Target, an SH3b domain-containing protein from Streptomyces: MEKSRRALVVAAALATAVLTTGPAHAAAPGTITGDGVRIRSCPATSTDCRVLATANRGDAVSIHCLEGHAPGLWFKVKHTRSGKTGYVSGSYLRTTSSSIPFC

Starting nanobody: QVQLQESGGGLVQAGGSLRLSCAASGYTFGIFVMGWYRQAPGKEREFVAAILRGGSTKYADSVKGRFTISRDNAKNTVYLQMNSLKPEDTAVYYCAAFAQTPGFKDYWGQGTQVTVSS

A model of the two together, with the target as the first chain:
């Protein structure tokens, strides 16, 4: 018990120190506001940014960061239902968070 | 709705400086990001710089170290200080604001011309 607890404390301390460098940037909750919304490999609608998942209205996402790349505002998200991480247009995203960092 | 008014553009010689201003009015408390974009003749509009509500900034690689974006929260105004200007900085500069709604909505100024002569 004591040996495993000491090893766990050391690992937890290292993990905590790494994770605390940006705690305000823990993923923010968001909701998809349209049907057939594409979650893409890069922040554009071009064919080079392949579709990783399709999301529907009410789908939950975790918002990691925002990208100001044209066109418009794009958010890097994890789509909870599909497990995919990619970019979604801000036009189809609702969040109550006002503290989302740049990617 | 948000209205944006740019000022400070003009003609300047290479190596010179200009300071652009963009004042936001209307429904401003929803503004999440403000920034600057530019468009040269025959080219697509490109990102220059942006600033978050919390003060964090981001710059295009082509302007890093020469341009500085800042904000005055009391005036709902953002500034772009442009130093060491080059002829390739010649463009119409647009202010943009991205406001939280049910989704995000973008607002654009009418643009201000910056011309850098050699």
């Amino acid at each position: 018990m004591e040996k495993s607890r000491r090893a766990l404390v050391v690992a937890a301390a290292l993990a905590t120190a790494v994770l605390t460098t940006g705690p305000a940037h823990a993923a923010a909750p968001g909701t998809i506001t349209g049907d057939g919304v594409r979650i893409r490999s890069c922040p554009a609608t071009s064919t080079d940014c392949r579709v990783l998942a399709t999301a529907n209205r009410g789908d939950a996402v975790s918002i990691h960061c925002l990208e100001g790349h044209a066109p418009g505002l794009w958010f890097k998200v994890k789509h909870t239902r599909s497990g995919k991480t990619g970019y979604v247009s801000g036009s189809y995203l609702r969040t109550t968070s006002s503290s989302i960092p740049f990617c | 709705q948000v209205q944006l008014q740019e000022s400070g553009g003009g003609l300047v010689q290479a190596g010179g400086s200009l300071r652009l201003s963009c004042a936001a009015s209307g429904y401003t408390f929803g503004i999440f990001v403000m920034g600057w974009y530019r468009q040269a003749p025959g080219k697509e509009r490109e990102f220059v710089a942006a600033i978050l509500r919390g003060g964090s900034t981001k710059y295009a690689d082509s302007v890093k170290g020469r341009f500085t974006i800042s904000r005055d929260n009391a005036k709902n105004t953002v500034y772009l200080q442009m130093n060491s200007l080059k002829p390739e900085d010649t463009a119409v500069y647009y202010c943009a604001a991205f406001a939280q709604t049910p989704g995000f909505k973008d607002y654009w100024g009418q643009g201000t011309q910056v011309t850098v002569s050699s």

The site spans target strand residues Leu66, Gly68, Leu73 and Phe75, and target loops carrying Thr33, His69 to Gly72, and most of Gly90 to Cys103. Numbering is sequential along each chain, not an antibody scheme, and residues belong to the nanobody unless marked as the target's. All structures and binding changes are computed predictions, not laboratory measurements. Each variant is built on and compared with the reference, the best design so far.

## Variant 1

Problem: What does R53P/S56D/G103E/F104A do? Phe104 packs against target Phe75, Gly90 and Thr95 and shares a backbone hydrogen bond with that glycine; the other three only graze the target.

Solution: The variant underperforms in silico. Ala104 loses the packing and the bond, and Phe32 loses its packing too. A methyl group is probably too small to replace the ring, though the other substitutions may contribute.

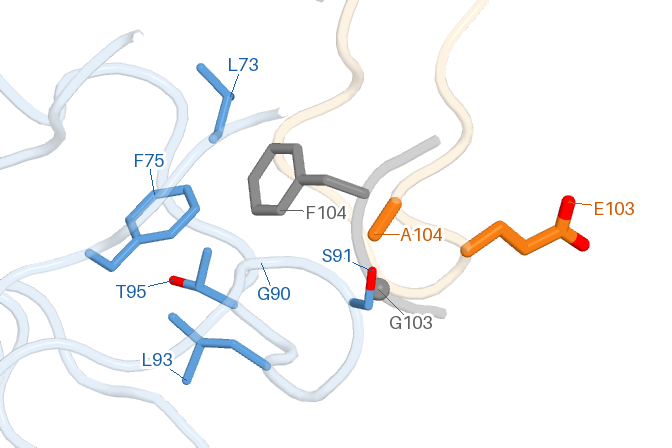
F104A/G103E near target Phe75, Gly90 and Thr95, with old side chains gray, new ones orange and target residues blue. Only one of the repeated predictions is pictured each time, with dashes for its possible hydrogen bonds; a bond that most other predictions lack is treated as absent in the text.

## Variant 2

Problem: Thr57 in CDR2 brushes target Phe102. Does T57R matter?

Solution: It ties with the reference in silico and is not kept. Arg57 makes the same faint contact, suggesting a peripheral position.

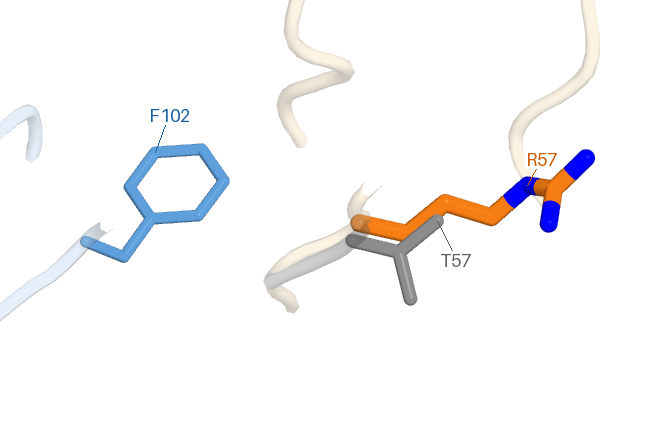
T57R beside target Phe102.

## Variant 3

Problem: How does I51P/T57L/G103A/F104L fare? Ile51 and Thr57 skim target Phe102, Gly103 skims target Gly90 and Leu93, and Phe104 rests against target Phe75.

Solution: It underperforms badly in silico. No reliable binding pose emerges, so contacts cannot explain the loss.

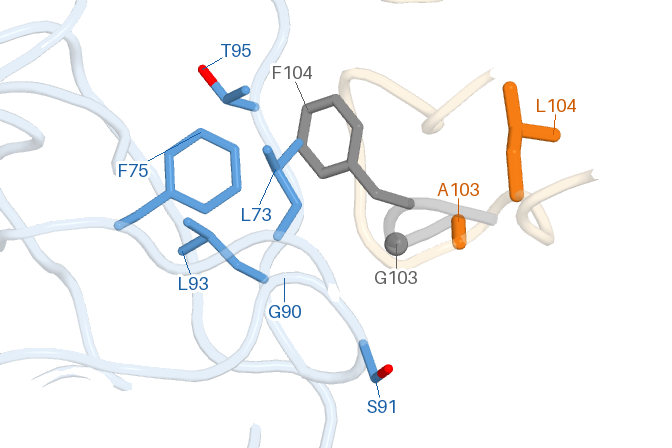
F104L/G103A overlaid on the reference pose, near target Phe75 and Gly90.

## Variant 4

Problem: Phe32 in CDR1 lies against target Leu66, Ser98 and Ile100, while Arg53 grazes target Ser98. What follows from F32I/R53Y?

Solution: Predicted binding is about level, and the reference stays. Ile32 just reaches target Leu66 and Tyr53 has no stable partner, so the ring at 32 seems dispensable.

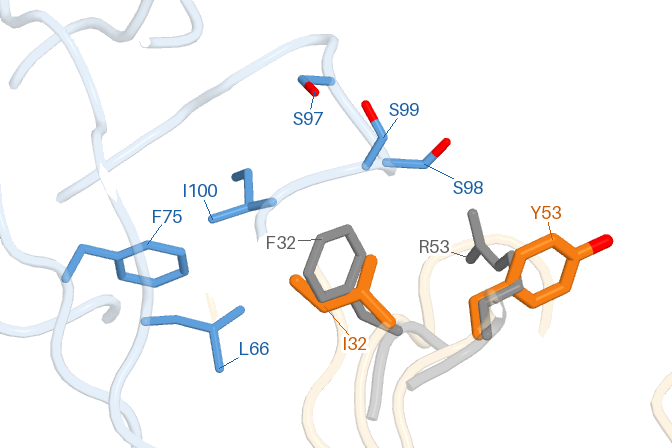
F32I/R53Y near target Leu66, Ser98 and Ile100.

## Variant 5

Problem: What comes of I51Y/L52I/S56H/F98V? Leu52 contacts target Leu66, Pro101 and Phe102, and Phe98 contacts target Gly72 and Leu73. Ile51 and Ser56 brush target Phe102.

Solution: The variant underperforms by a wide margin in silico and cannot be placed with confidence. Disturbing two hydrophobic contacts at once may be responsible.

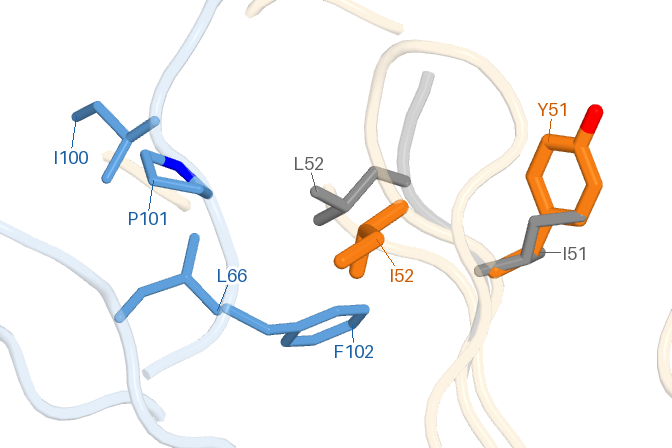
L52I/I51Y overlaid on the reference pose, near target Leu66 and Phe102.

## Variant 6

Problem: F32D puts a carboxylate where a ring meets target Leu66, Ser98 and Ile100. What happens?

Solution: It roughly matches the reference in silico and is not adopted. Asp32 has no lasting contact, and Gln100 trades its bond to target Ser97 for packing on target Thr95. Again, Phe32 appears to contribute little.

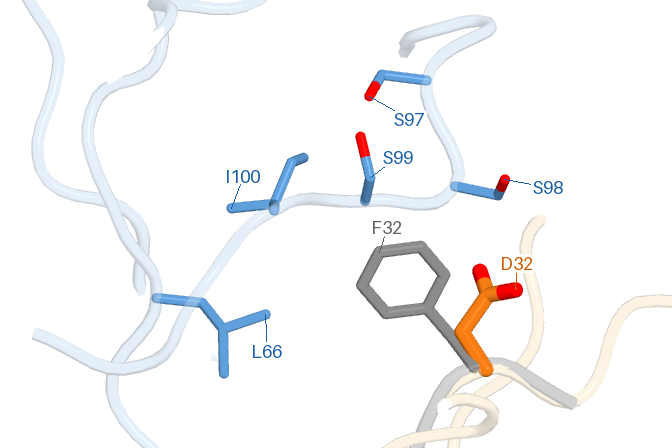
F32D near target Leu66, Ser98 and Ile100.

## Variant 7

Problem: F32V/F98V/Q100K/F104R replaces the rings on target Leu66, Leu73 and Phe75, plus a glutamine bonded to the target backbone at Thr95 and Ser97. How does it compare?

Solution: It underperforms severely in silico, with no trustworthy pose. Losing both CDR3 rings and putting charge on a hydrophobic patch are plausible causes.

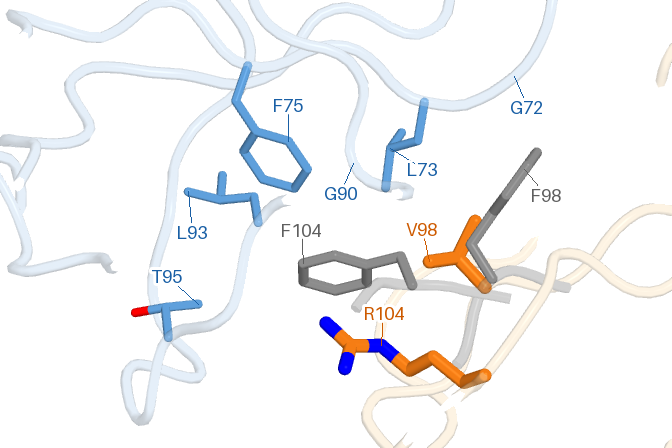
F104R/F98V overlaid on the reference pose, near target Leu73 and Phe75.

## Variant 8

Problem: What does I51T/L52I/F98Y/F104L do? Ile51 and Leu52 face target Phe102, Phe98 covers target Gly72 and Leu73, and Phe104 meets target Phe75, Gly90 and Thr95.

Solution: In silico, it underperforms. Ile52 keeps only target Phe102, Tyr98 keeps only target Leu73, and Leu104 merely grazes target Ser91. The thinner packing likely outweighs new contacts by Arg53 and Gln100.

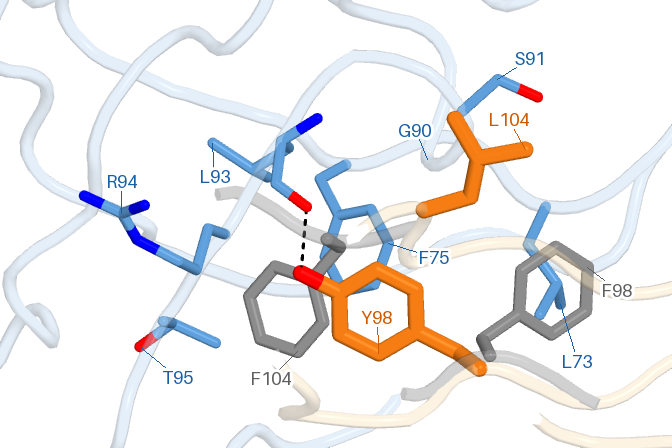
F104L/F98Y near target Leu73 and Phe75, with the reference nanobody overlaid on the new pose.

## Variant 9

Problem: Val33 in CDR1 scarcely reaches target Leu66. What does V33L change?

Solution: The variant outperforms in silico and becomes the reference. Leu33 packs against target Phe102, probably because the longer hydrophobic side chain can reach that ring. Trp108 also gains target Ala70, while Gln100 loses its bond to target Ser97.

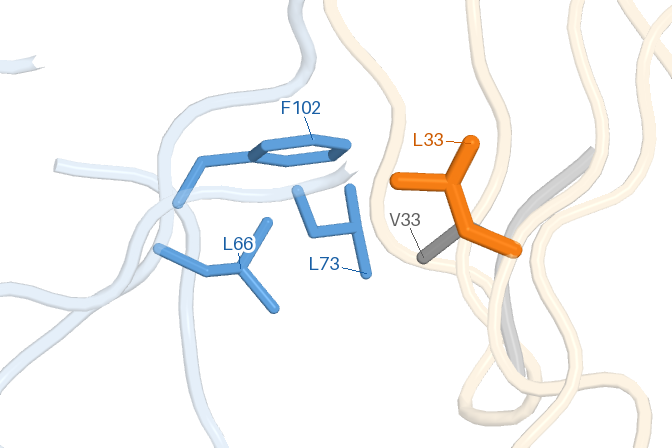
V33L among target Leu66, Leu73 and Phe102.

## Variant 10

Problem: Phe32 still lies on target Leu66, Ser98 and Ile100, and Gly103 skims target Gly90, Ser91 and Leu93. How does F32I/G103S fare?

Solution: It outperforms in silico, and both substitutions carry forward. Ile32 meets target Leu73, and Ser103 hydrogen-bonds to target Thr33 and the backbone of target Ser91, though Trp108 leaves target Ala70. A small hydroxyl plausibly suits this polar edge, but neither substitution is tested alone.

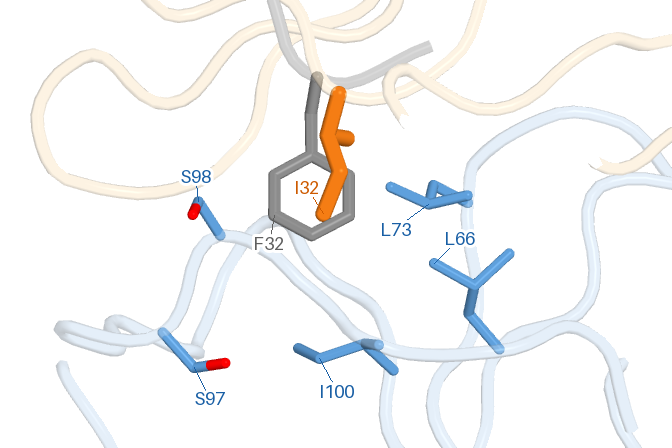
F32I near target Leu66 and Leu73.

## Variant 11

Problem: Lys58 leans on target Phe102, and Ser103 bonds to target Thr33 and Ser91. What results from K58S/S103Y?

Solution: The pair underperforms heavily in silico. Ser58 retains target Phe102, while Tyr103 rests on target Thr33 without either hydrogen bond. The ring may be too bulky there, although losing the lysine could also matter.

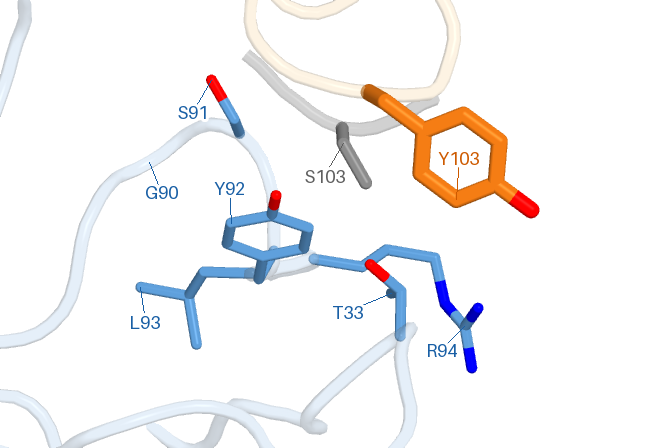
S103Y near target Thr33 and Ser91.

## Variant 12

Problem: What about L52K/G54S/Q100R/P102Y? Leu52 covers target Leu66, Pro101 and Phe102, and Gln100 bonds to target Thr95. Pro102 grazes target Leu93 and Arg94, and Gly54 has no stable contact.

Solution: The set outperforms in silico and joins the reference. Lys52 keeps target Phe102 and bonds to the backbone of target Ile100. Arg100 bonds to the target backbone at Thr95 and Ser97, Tyr102 packs against target Thr33 and Arg94, and Ser54 stays free. Framework Tyr37 and Arg45 gain packing along target Gly68 to Ala70, while Ser103 loses its bond to target Thr33. Long hydrogen-bond donors likely suit exposed backbone carbonyls, but the credit belongs to the group.

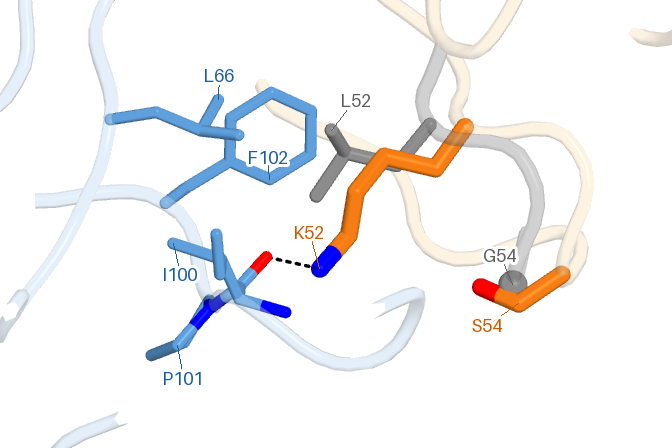
L52K/G54S near target Ile100 and Phe102.

## Variant 13

Problem: How does T57R/R100V/S103D/F104L compare? Thr57 brushes target Phe102, while Arg100, Ser103 and Phe104 all bond to the target backbone between Gly90 and Ser97.

Solution: It underperforms sharply in silico. Asp103 forms a salt bridge with target Arg94, and Val100 and Leu104 retain some packing. All three positions lose their backbone bonds, which probably costs more.

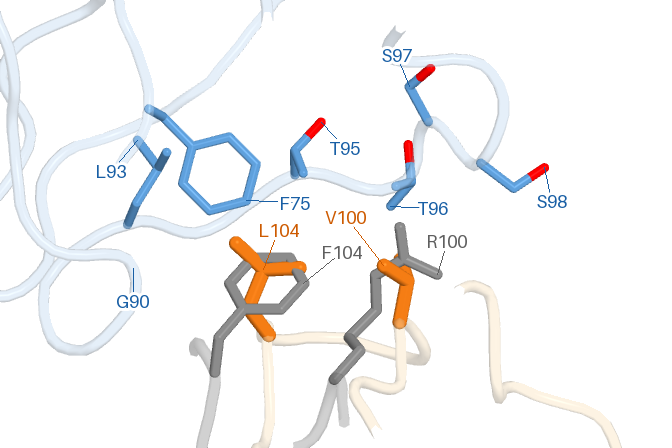
F104L/R100V near target Phe75, Thr95 and Thr96.

## Variant 14

Problem: Ala50 sits against target Phe102, and Ser103 bonds to target Ser91. What does enlarging both with A50L/S103Q do?

Solution: The variant underperforms in silico. Both contacts persist and Gln103 adds target Thr33 and Leu93, but Tyr37, Arg45 and Phe98 lose contacts along target Gly68 to Ala70. The added bulk may shift the nanobody off that stretch.

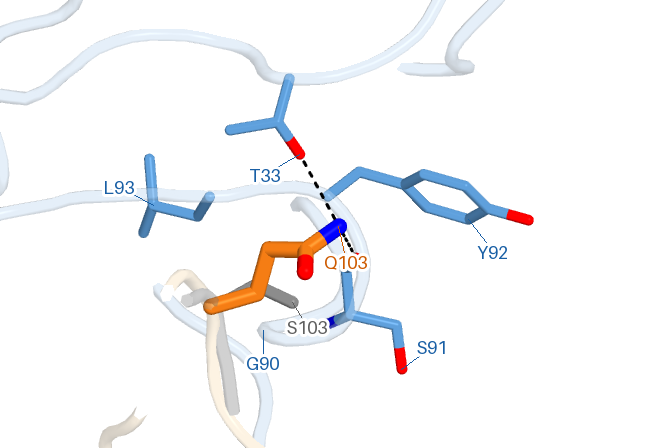
S103Q near target Thr33, Ser91 and Leu93.

## Variant 15

Problem: Ser56 lightly touches target Phe102. What is the effect of S56I?

Solution: In silico, it underperforms. Ile56 packs against the ring and nothing is lost elsewhere, so the contacts leave this result unexplained.

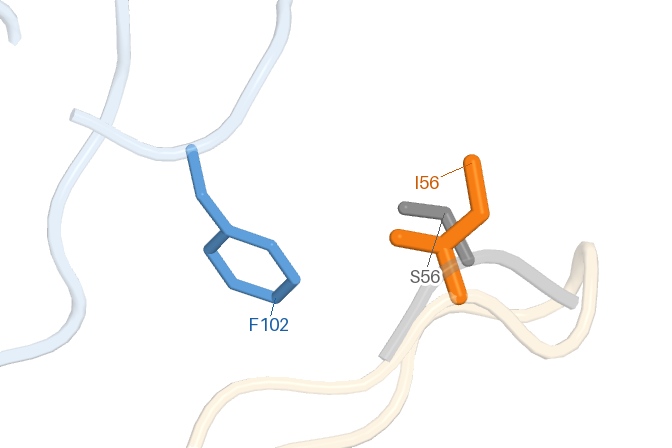
S56I beside target Phe102.

## Variant 16

Problem: What follows from I51V/Y102R/S103L/F104Y? Ile51 skims target Phe102, Tyr102 lies on target Thr33 and Arg94, and Ser103 and Phe104 bond to target Ser91 and Gly90, respectively.

Solution: It underperforms greatly in silico. Tyr104 keeps most of the packing, but both bonds vanish, as does Asp106's hold on target Gly72. Arg102 hardly reaches the like-charged target Arg94. Together, the substitutions probably unseat CDR3.

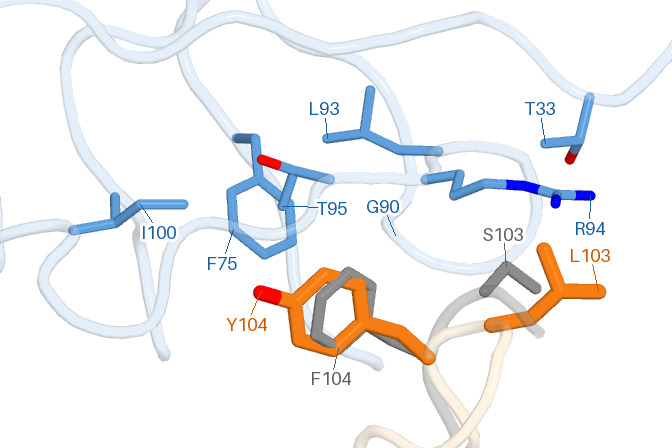
F104Y/S103L near target Thr33, Phe75 and Gly90.

## Variant 17

Problem: Ile32 grazes target Leu66 and Leu73, Ser56 and Thr57 graze target Phe102, and Ser103 bonds to target Ser91. How does I32L/S56N/T57G/S103K fare?

Solution: By a large margin, it underperforms in silico. Lys103 loses the bond, Tyr102 leaves target Thr33, and Leu32 has no stable partner. Lysine may be too long for serine's place, though its effect is not isolated.

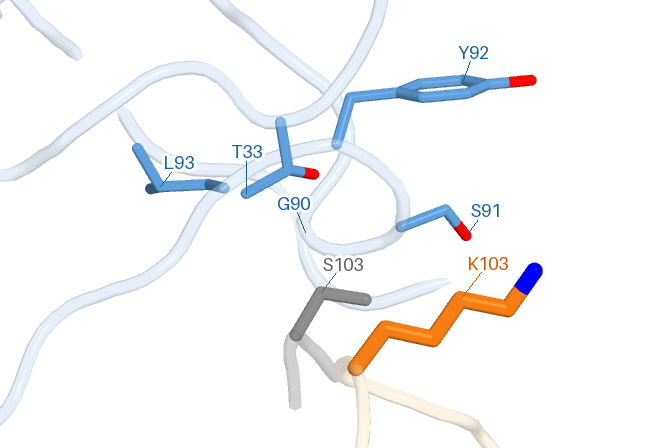
S103K near target Thr33, Gly90 and Ser91.

## Variant 18

Problem: Phe104 nestles among target Leu73, Phe75, Gly90 and Thr95. What does F104I do alone?

Solution: It underperforms in silico. Ile104 keeps its backbone bond and adds one to target Leu93, but no longer packs on target Thr95, and contacts along target Gly68 to Ala70 thin out. The flat ring apparently seats the nanobody better than a branched chain.

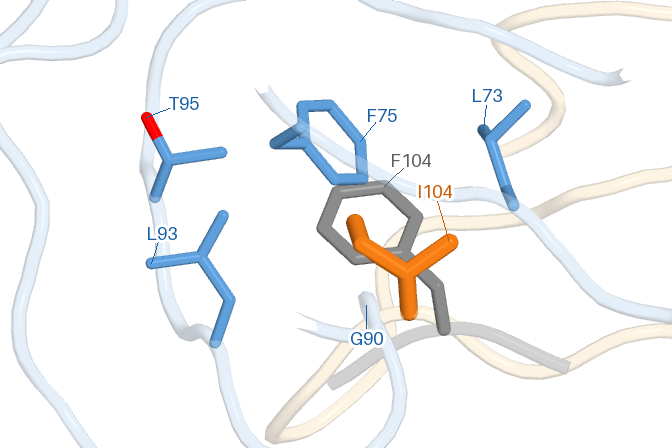
F104I among target Leu73, Phe75, Gly90 and Thr95.

## What the target wants

The best design is variant 12, which carries F32I/V33L/L52K/G54S/Q100R/P102Y/G103S and far outperforms the start in silico, with a confidently predicted interface.

Its sequence: QVQLQESGGGLVQAGGSLRLSCAASGYTFGIILMGWYRQAPGKEREFVAAIKRSGSTKYADSVKGRFTISRDNAKNTVYLQMNSLKPEDTAVYYCAAFARTYSFKDYWGQGTQVTVSS

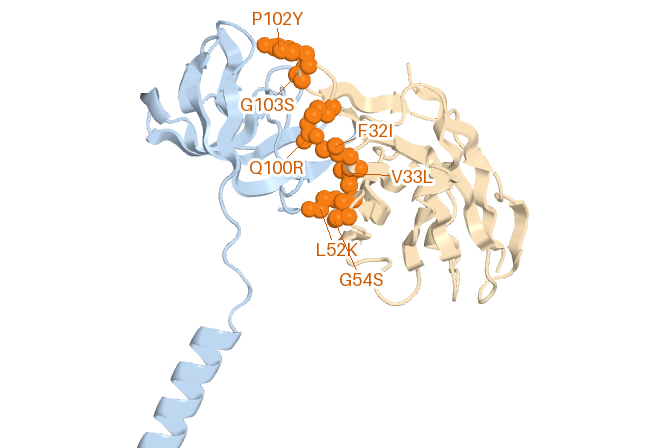
The whole complex, with the target pale blue, the nanobody pale orange and side chains that differ from the start as orange spheres.

In CDR3, the predictions favor Phe104 on the hydrophobic patch around target Leu73 and Phe75, with Phe98 alongside. They also favor hydrogen bonds to the target backbone, from a small polar Ser103, a long Arg100 and Asp106, plus an aromatic Tyr102 against target Arg94. Of these, only position 104 is tested alone.

Around target Phe102, the favored arrangement is a hydrophobic Leu33, a small Ala50, and lysines at 52 and 58 that both pack and bond to backbone. Framework Tyr37, Arg45 and Trp108 cover target Gly68 to Ala70. Positions 32 and 57 appear tolerant.

The predictions argue against isoleucine at 56 and against replacing Phe104. On the weaker evidence of combined substitutions, they also disfavor replacing Phe98 or going larger than serine at 103. Extra local contacts do not guarantee better predicted binding, especially when backbone bonds or packing elsewhere give way.